Researcher: The target is a GIY-YIG nuclease family protein from Alphaproteobacteria.

Target sequence: MFFTYMVTNQYLGTLYTGHTDDLSRRIDEHRNGALPGFSKKYGCTHLVWFELHETRASAFRRERQIKRWNRAWKIRLIKKLNPKWDDLYPKLSEAFVYDEQRIFNPARL

Starting minibinder: LSEAEERRMLARMLRRVRATRRANEYLRQNLGIDPEPPPDDGPDDYADQNPEAAAQDPNAPPPPADPFADMFFMLLLRFQ

The two are predicted to dock like this:
Amino acid sequence: MFFTYMVTNQYLGTLYTGHTDDLSRRIDEHRNGALPGFSKKYGCTHLVWFELHETRASAFRRERQIKRWNRAWKIRLIKKLNPKWDDLYPKLSEAFVYDEQRIFNPARL
Amino acid sequence: LSEAEERRMLARMLRRVRATRRANEYLRQNLGIDPEPPPDDGPDDYADQNPEAAAQDPNAPPPPADPFADMFFMLLLRFQ
Repeated sequence: MFFTYMVTNQYLGTLYTGHTDDLSRRIDEHRNGALPGFSKKYGCTHLVWFELHETRASAFRRERQIKRWNRAWKIRLIKKLNPKWDDLYPKLSEAFVYDEQRIFNPARL
Repeated sequence: LSEAEERRMLARMLRRVRATRRANEYLRQNLGIDPEPPPDDGPDDYADQNPEAAAQDPNAPPPPADPFADMFFMLLLRFQ
């Protein structure tokens, strides 16, 4: 499973699109300024959108496709599920510790 | 779908995500193979330097996603 994602510097701010096989690691790299280029230059560190893909090729094609879009189309993707542009990274970190017992046994919250 | 079916679907997706991460970590740590290309460091999010973006109708819908592509995102938001 692979991801296509967008990171930003602020609400309605500058957007960077990428793909990865490990979304948590990649967002950590963005947040620590460890990746050179456009995303570092504009401080794009907050995860605002992502998609899940079964293959690297699919995630890569989607990254390339979105990078060719106008800004209005990128904003529309984000608005569908994250209209407030909340930083999704904390939720993603919680999901990786999520276990099946919690899914089938909500009283154990 | 019922809530129970959605929770089972999220669990299955999480297992697949963890399995891929574990396999790629094995390649990196034990075999010295990194299957992931370097991230693109070039310009992004600038419509005035991209003729294809400038030709797009901002009021038209963007090309549709695969219906399964954003399901993981929806379910994570729902069951956080």

Modeller: The structures here are computed rather than measured, so every effect on binding is a prediction.

Researcher: Is E36F an improvement over the starting design?

Modeller: No, it's a predicted step backward. In the binder's long loop, E36 forms salt bridges with target R25, R26 and R56 and hydrogen-bonds to T20. Phenylalanine lies against target F2 and H19 but gives up those side-chain bonds. This arginine-rich patch seems to prefer an acid.

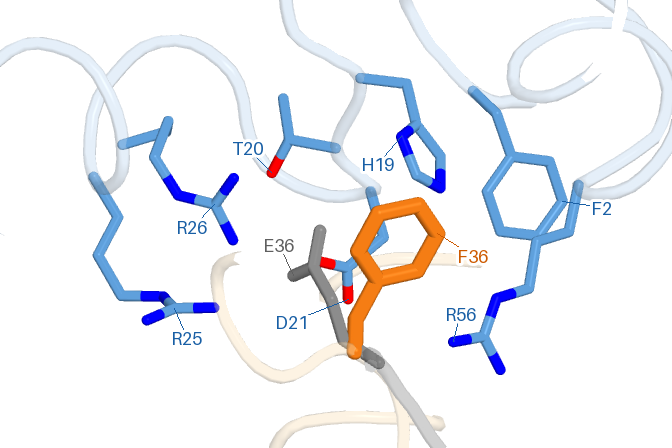
E36F beside target T20, R25, R26 and R56, with the old side chain gray, the new one orange and target residues blue. Dashes in these pictures mark polar contacts in a single prediction; the text follows the consensus of the predictions, so the two can differ.

Researcher: Is a candidate with V17F, D40E and A69R going to bind worse?

Modeller: Yes, far worse in the prediction. In the first helix, F17 keeps target M1, F3 and F96 but trades L52 for D22. The longer loop acid E40 loses its salt bridges to target R64 and K67. In the third helix, R69 adds hydrogen bonds to target H53 and S58. The lost charge pairing may matter, but no mutation is isolated.

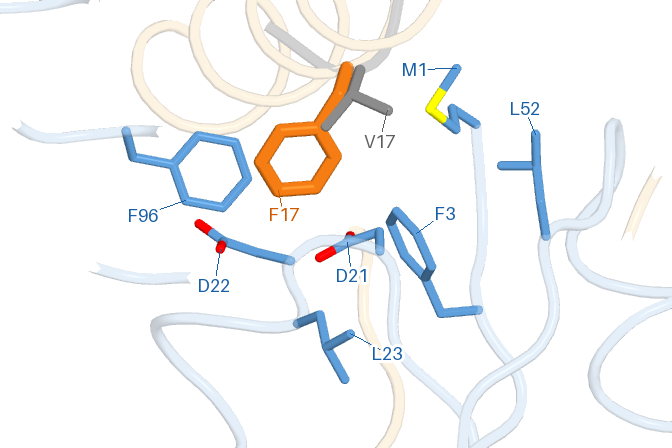
V17F with target M1, F3, D22, L52 and F96.

Researcher: Tell me whether F73L gains or loses affinity.

Modeller: It gains predicted affinity and becomes the working design. Both side chains sit on the third helix against target W49, F50, L81 and L88. Leucine may fit this hydrophobic patch more comfortably, though the unchanged partners leave the reason open.

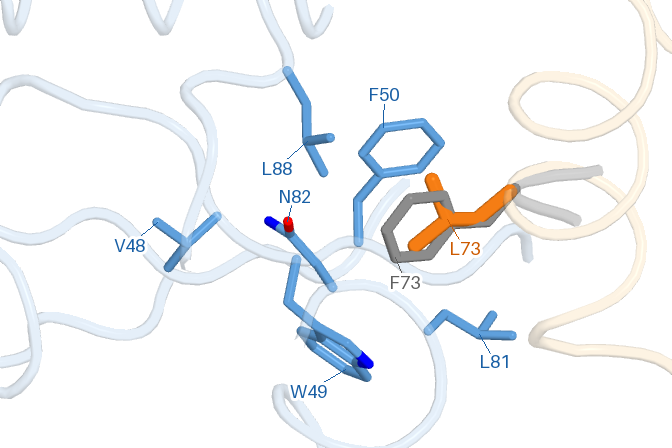
F73L among target W49, F50, L81 and L88.

Researcher: Does pairing E36D with D41P weaken binding?

Modeller: No, predicted binding looks unaffected, so the working design stays. The shorter D36 still reaches target R25, R26 and R56, and P41 preserves the loop's backbone hydrogen bond to target F38. Keeping both interactions probably explains the tolerance, although binder D40 lets go of target K67.

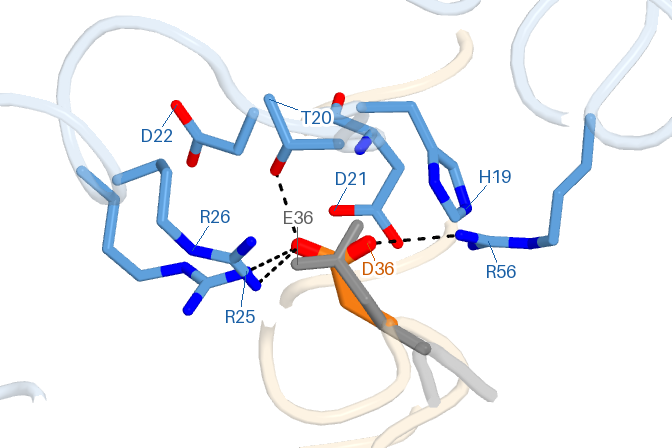
E36D near target T20, R25, R26 and R56.

Researcher: What verdict would you give R7E, R18Q and L77I together?

Modeller: Neutral; predicted binding is flat, and they aren't adopted. In the first helix, E7 gains a hydrogen bond to target Y98, while Q18 still touches F96 but loses the bond to its backbone. In the third helix, I77 stays against target L81 and adds L88. Gains and losses may cancel.

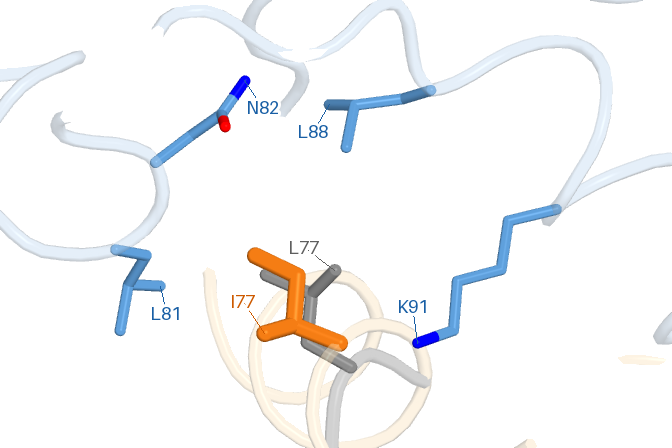
L77I with target L81, N82, L88 and K91.

Researcher: Do P35G, P39V and P43V improve on the working design?

Modeller: No, the models make this a step backward. G35 gains a backbone hydrogen bond to target R56, V39 adds target Y16, and V43 meets target K67. However, binder E36 loses its salt bridge to target R25, and binder D41 its bond to target F38. Proline restricts the backbone, so these replacements may loosen the loop.

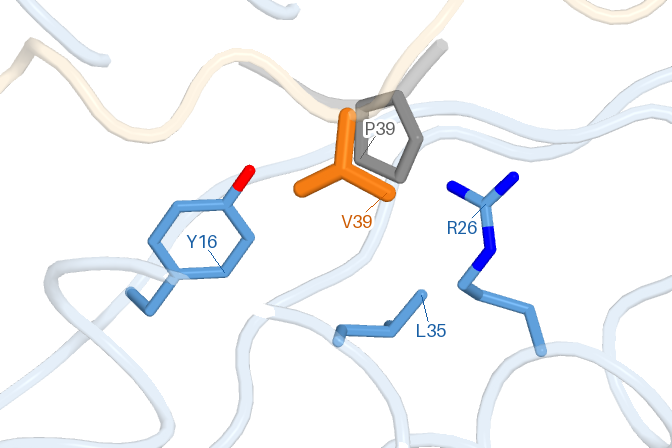
P39V beside target Y16, R26 and L35.

Researcher: Is the candidate with V17Y and Y46K going to bind worse?

Modeller: No, it's predicted to bind better, and both mutations carry forward. Y17 keeps target M1 and F3, exchanges L52 and F96 for L23, and hydrogen-bonds to S24. In the loop, K46 retains target F38 and Y42 and adds T14. Tyrosine's combination of ring and hydroxyl plausibly suits this partly polar site, but the credit belongs to the pair.

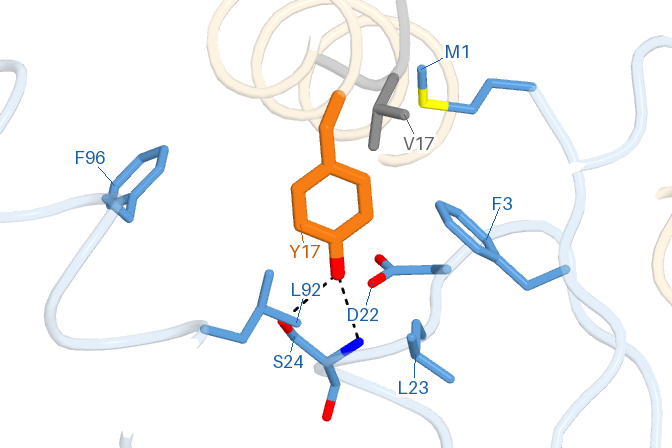
V17Y with target M1, F3, L23, S24 and F96.

Researcher: Does D44V gain or lose affinity?

Modeller: It loses affinity in the prediction. The loop's D44 pairs with target K74, hydrogen-bonds to the T17 backbone, and rests against Y16, F38 and K67. Valine keeps only F38. With neither charge nor a side-chain hydrogen-bond acceptor, it apparently cannot anchor this stretch.

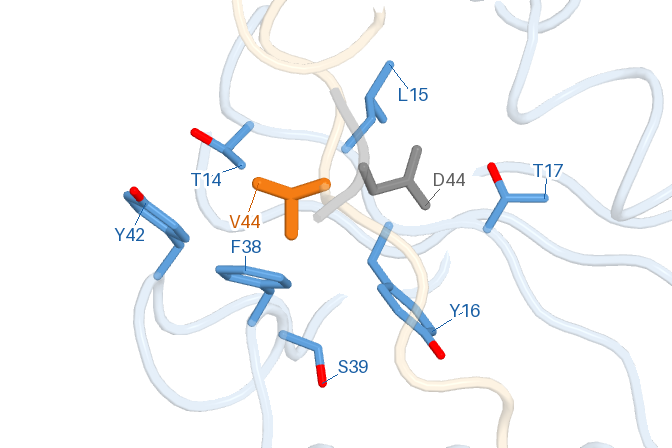
D44V near target Y16, T17 and F38.

Researcher: Does combining E6Q, K46D and D66E weaken binding?

Modeller: No, it strengthens predicted binding, and this is now the working design. Position 6 has no lasting target contact either way. D46 keeps target F38 but leaves T14 and Y42, while the longer loop residue E66 hydrogen-bonds to target S58, which aspartate only grazes. That bond may help, as may extra negative charge near a basic surface, but their effects aren't separated.

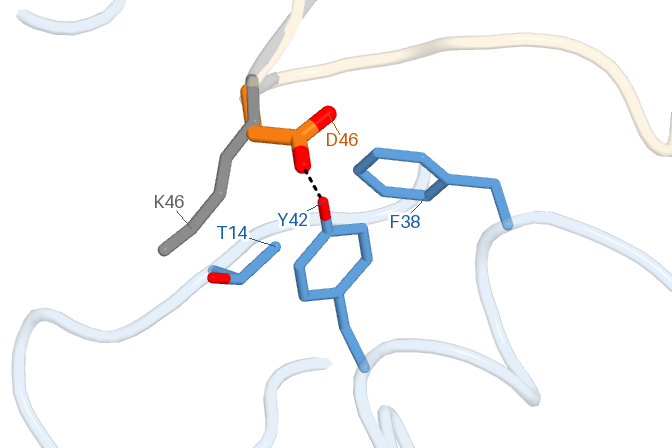
K46D with target T14, F38 and Y42.

Researcher: What's your verdict on E36D, E52G and D70S?

Modeller: Unfavourable; computed binding goes down. G52 in the second helix loses the salt bridge to target R68, and S70 in the third loses the one to target K80. D36 keeps target R26 and R56 but misses R25. Since E36D is tolerated alongside D41P, the removed acids are the likelier cause.

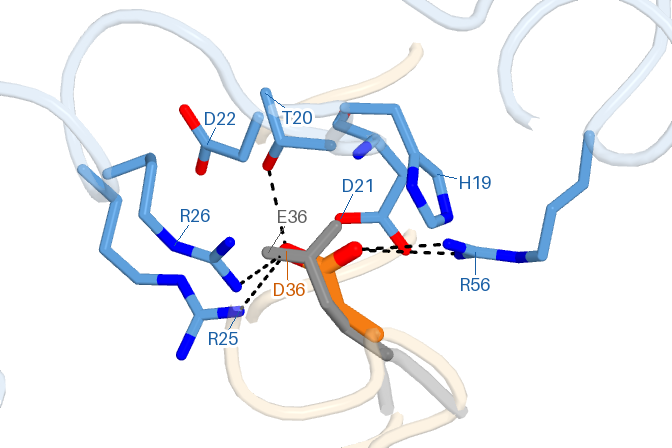
E36D beside target T20, R25, R26 and R56.

Researcher: Is D46Y with F79L an improvement?

Modeller: No, it's modelled as a step backward. Y46 adds target T14 to its F38 contact, and position 79, in the third helix, makes no consistent target contact before or after. Elsewhere, binder Q56 loses a backbone bond to target N70. Removing the negative charge at 46 may cost something, though the contacts offer no clear explanation.

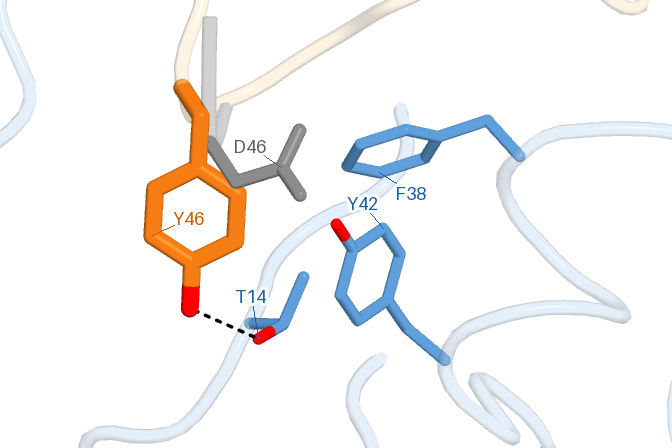
D46Y near target T14, F38 and Y42.

Researcher: Is F72Y going to bind the target worse?

Modeller: Yes, the prediction is much worse. Either ring, on the third helix, lies against target F3 and F50. Tyrosine may put a hydroxyl into hydrophobic surroundings without a partner, a costly place for a polar group. A few contacts elsewhere slip, but they don't account for so large a drop.

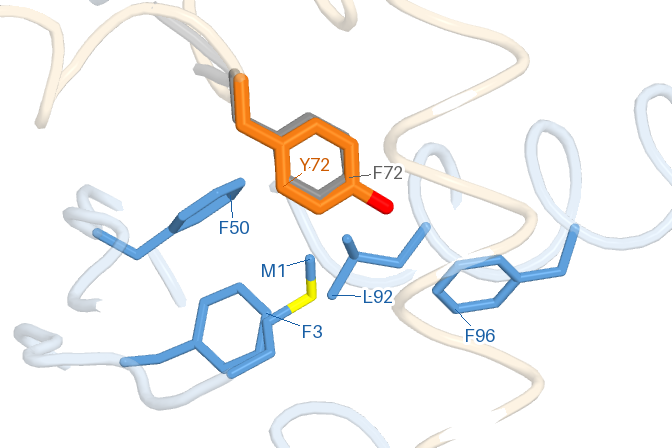
F72Y against target F3 and F50.

Researcher: Tell me whether R18H, P39L and D44I together gain or lose affinity.

Modeller: They lose predicted affinity. H18 moves from target F96 to L92, E94 and V97, while L39 keeps proline's partners, target R26 and L35. I44 touches only target R68, abandoning the K67 and K74 salt bridges and the T17 hydrogen bond. That echoes D44V, making position 44 the main suspect.

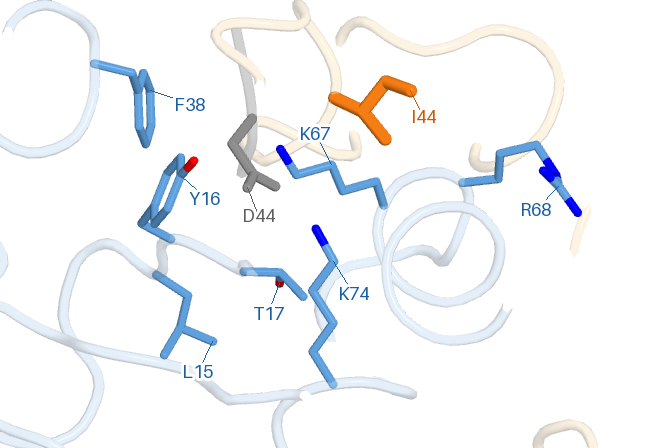
D44I with target T17, K67, R68 and K74.

Researcher: Does Q56E weaken binding?

Modeller: Yes, according to the models. The loop's Q56 hydrogen-bonds to the backbone of target R68 and N70 and nestles against W69 and W73. Glutamate retains only W73. Glutamine's amide can donate hydrogen bonds to backbone carbonyls and a carboxylate cannot, which probably explains why an acid is unwelcome even near an arginine.

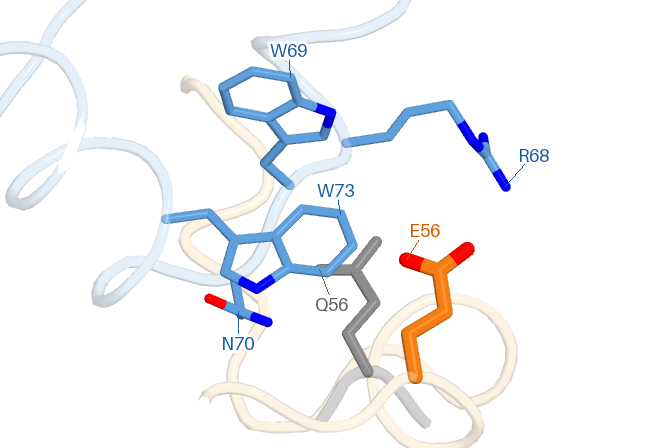
Q56E among target R68, W69, N70 and W73.

Researcher: What verdict do R7S, A11V and P35V get?

Modeller: Unfavourable; expected binding goes down. In the first helix, position 7 stays clear of the target and V11 merely brushes target D99. Like proline, V35 only skims target D21 and R56. These contacts explain little. Valine's weaker helix preference or a more flexible loop might contribute.

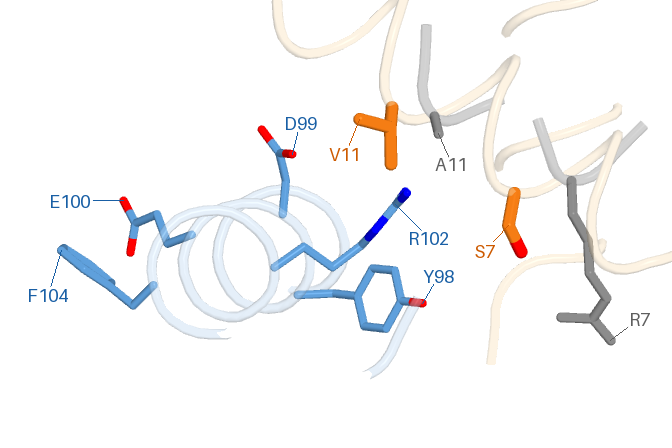
A11V and R7S near target Y98, D99, E100 and F104.

Researcher: Is the candidate with D40G, E52G and E66D an improvement?

Modeller: No, it's a predicted step backward. G40 gives up the salt bridges to target R64 and K67, G52 loses target R68, and D66 no longer bonds to target S58. Binder D44 also loses its pairing with target K67. Each mutation removes a polar interaction, so the cost may be shared.

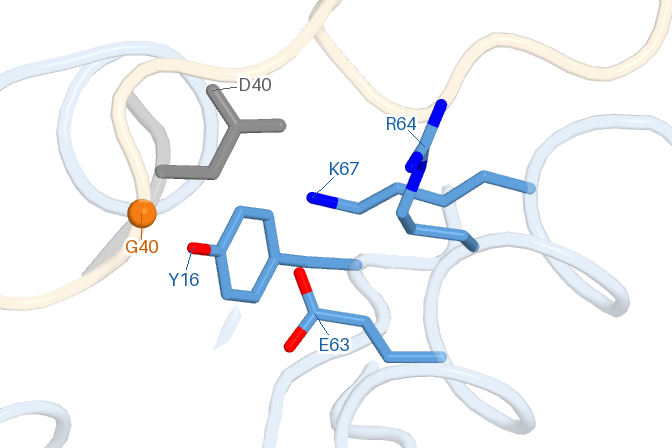
D40G beside target Y16, E63, R64 and K67.

Researcher: Are Y17L, D41P and Q56N going to make binding worse?

Modeller: Yes, far worse by prediction. L17 touches target M1, F3 and F96 but has no hydroxyl for S24. The shorter N56 loses target W69 and the side-chain bonds to the R68 and N70 backbone. P41 keeps its bond to target F38 and is tolerated in an earlier candidate, so I suspect positions 17 and 56.

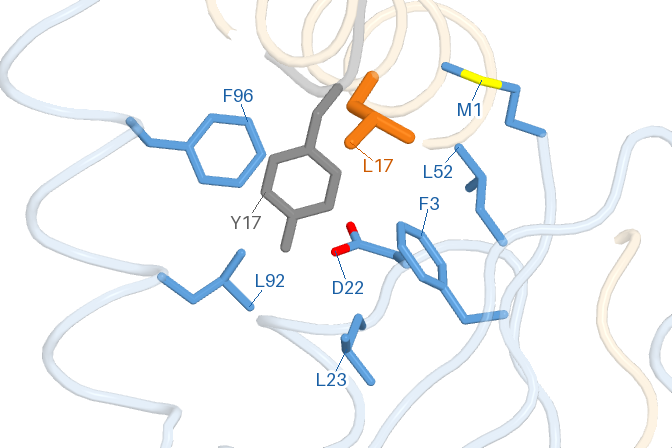
Y17L with target M1, F3, L23, L92 and F96.

Researcher: Do L14N, L73F and F79V gain or lose affinity?

Modeller: They lose a great deal of predicted affinity, and the models can't place the binder reliably, so the new contacts are unknown. N14 replaces a first-helix leucine that rests on target A95, and F73 reverses the favourable F73L. The starting design docks with F73, so that reversal alone probably doesn't explain the result.

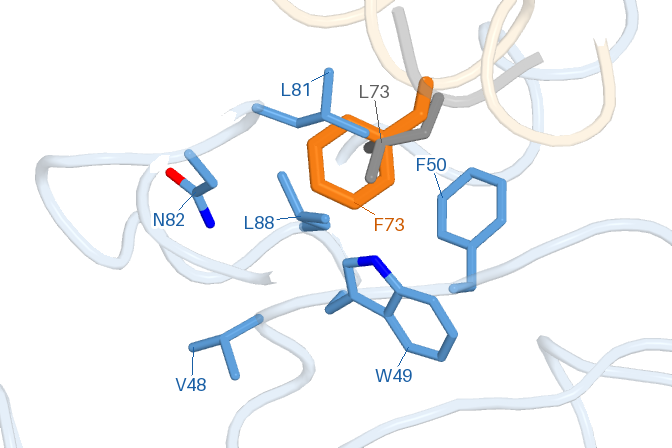
L73F with target W49, F50, L81 and L88.

Researcher: Which design comes out best overall?

Modeller: The one carrying E6Q, V17Y, Y46D, D66E and F73L relative to the start. It's predicted to bind far better than the starting design, with a confidently modelled interface.

Final sequence: LSEAEQRRMLARMLRRYRATRRANEYLRQNLGIDPEPPPDDGPDDDADQNPEAAAQDPNAPPPPAEPFADMFLMLLLRFQ

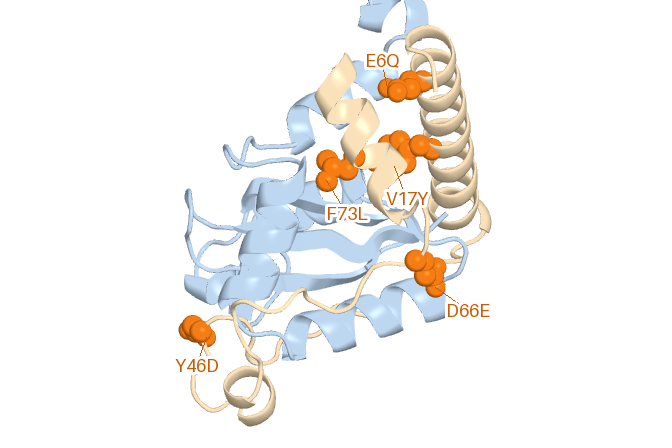
The final complex, with the target pale blue, the binder pale orange and side chains that differ from the start as orange spheres.

Researcher: What does this target want from a binder?

Modeller: The predictions favour an acidic loop across its basic surface: an acid at binder position 36 for target R25, R26 and R56, and aspartate at 44 for target K67 and K74. Binder D40, D46, E52, E66 and D70 also look worth keeping, though that evidence comes from combined mutations. Binder position 56 prefers glutamine, whose neutral amide reaches the target backbone at R68 and N70.

On the helices, they favour phenylalanine at binder position 72 against target F3 and F50, and leucine at 73 against target W49, F50, L81 and L88. Tyrosine at binder position 17, bonding to target S24, is part of a favourable pair. Avoid hydrophobic replacements at 36 and 44, a hydroxyl at 72 and an acid at 56, and be cautious about removing the loop's prolines.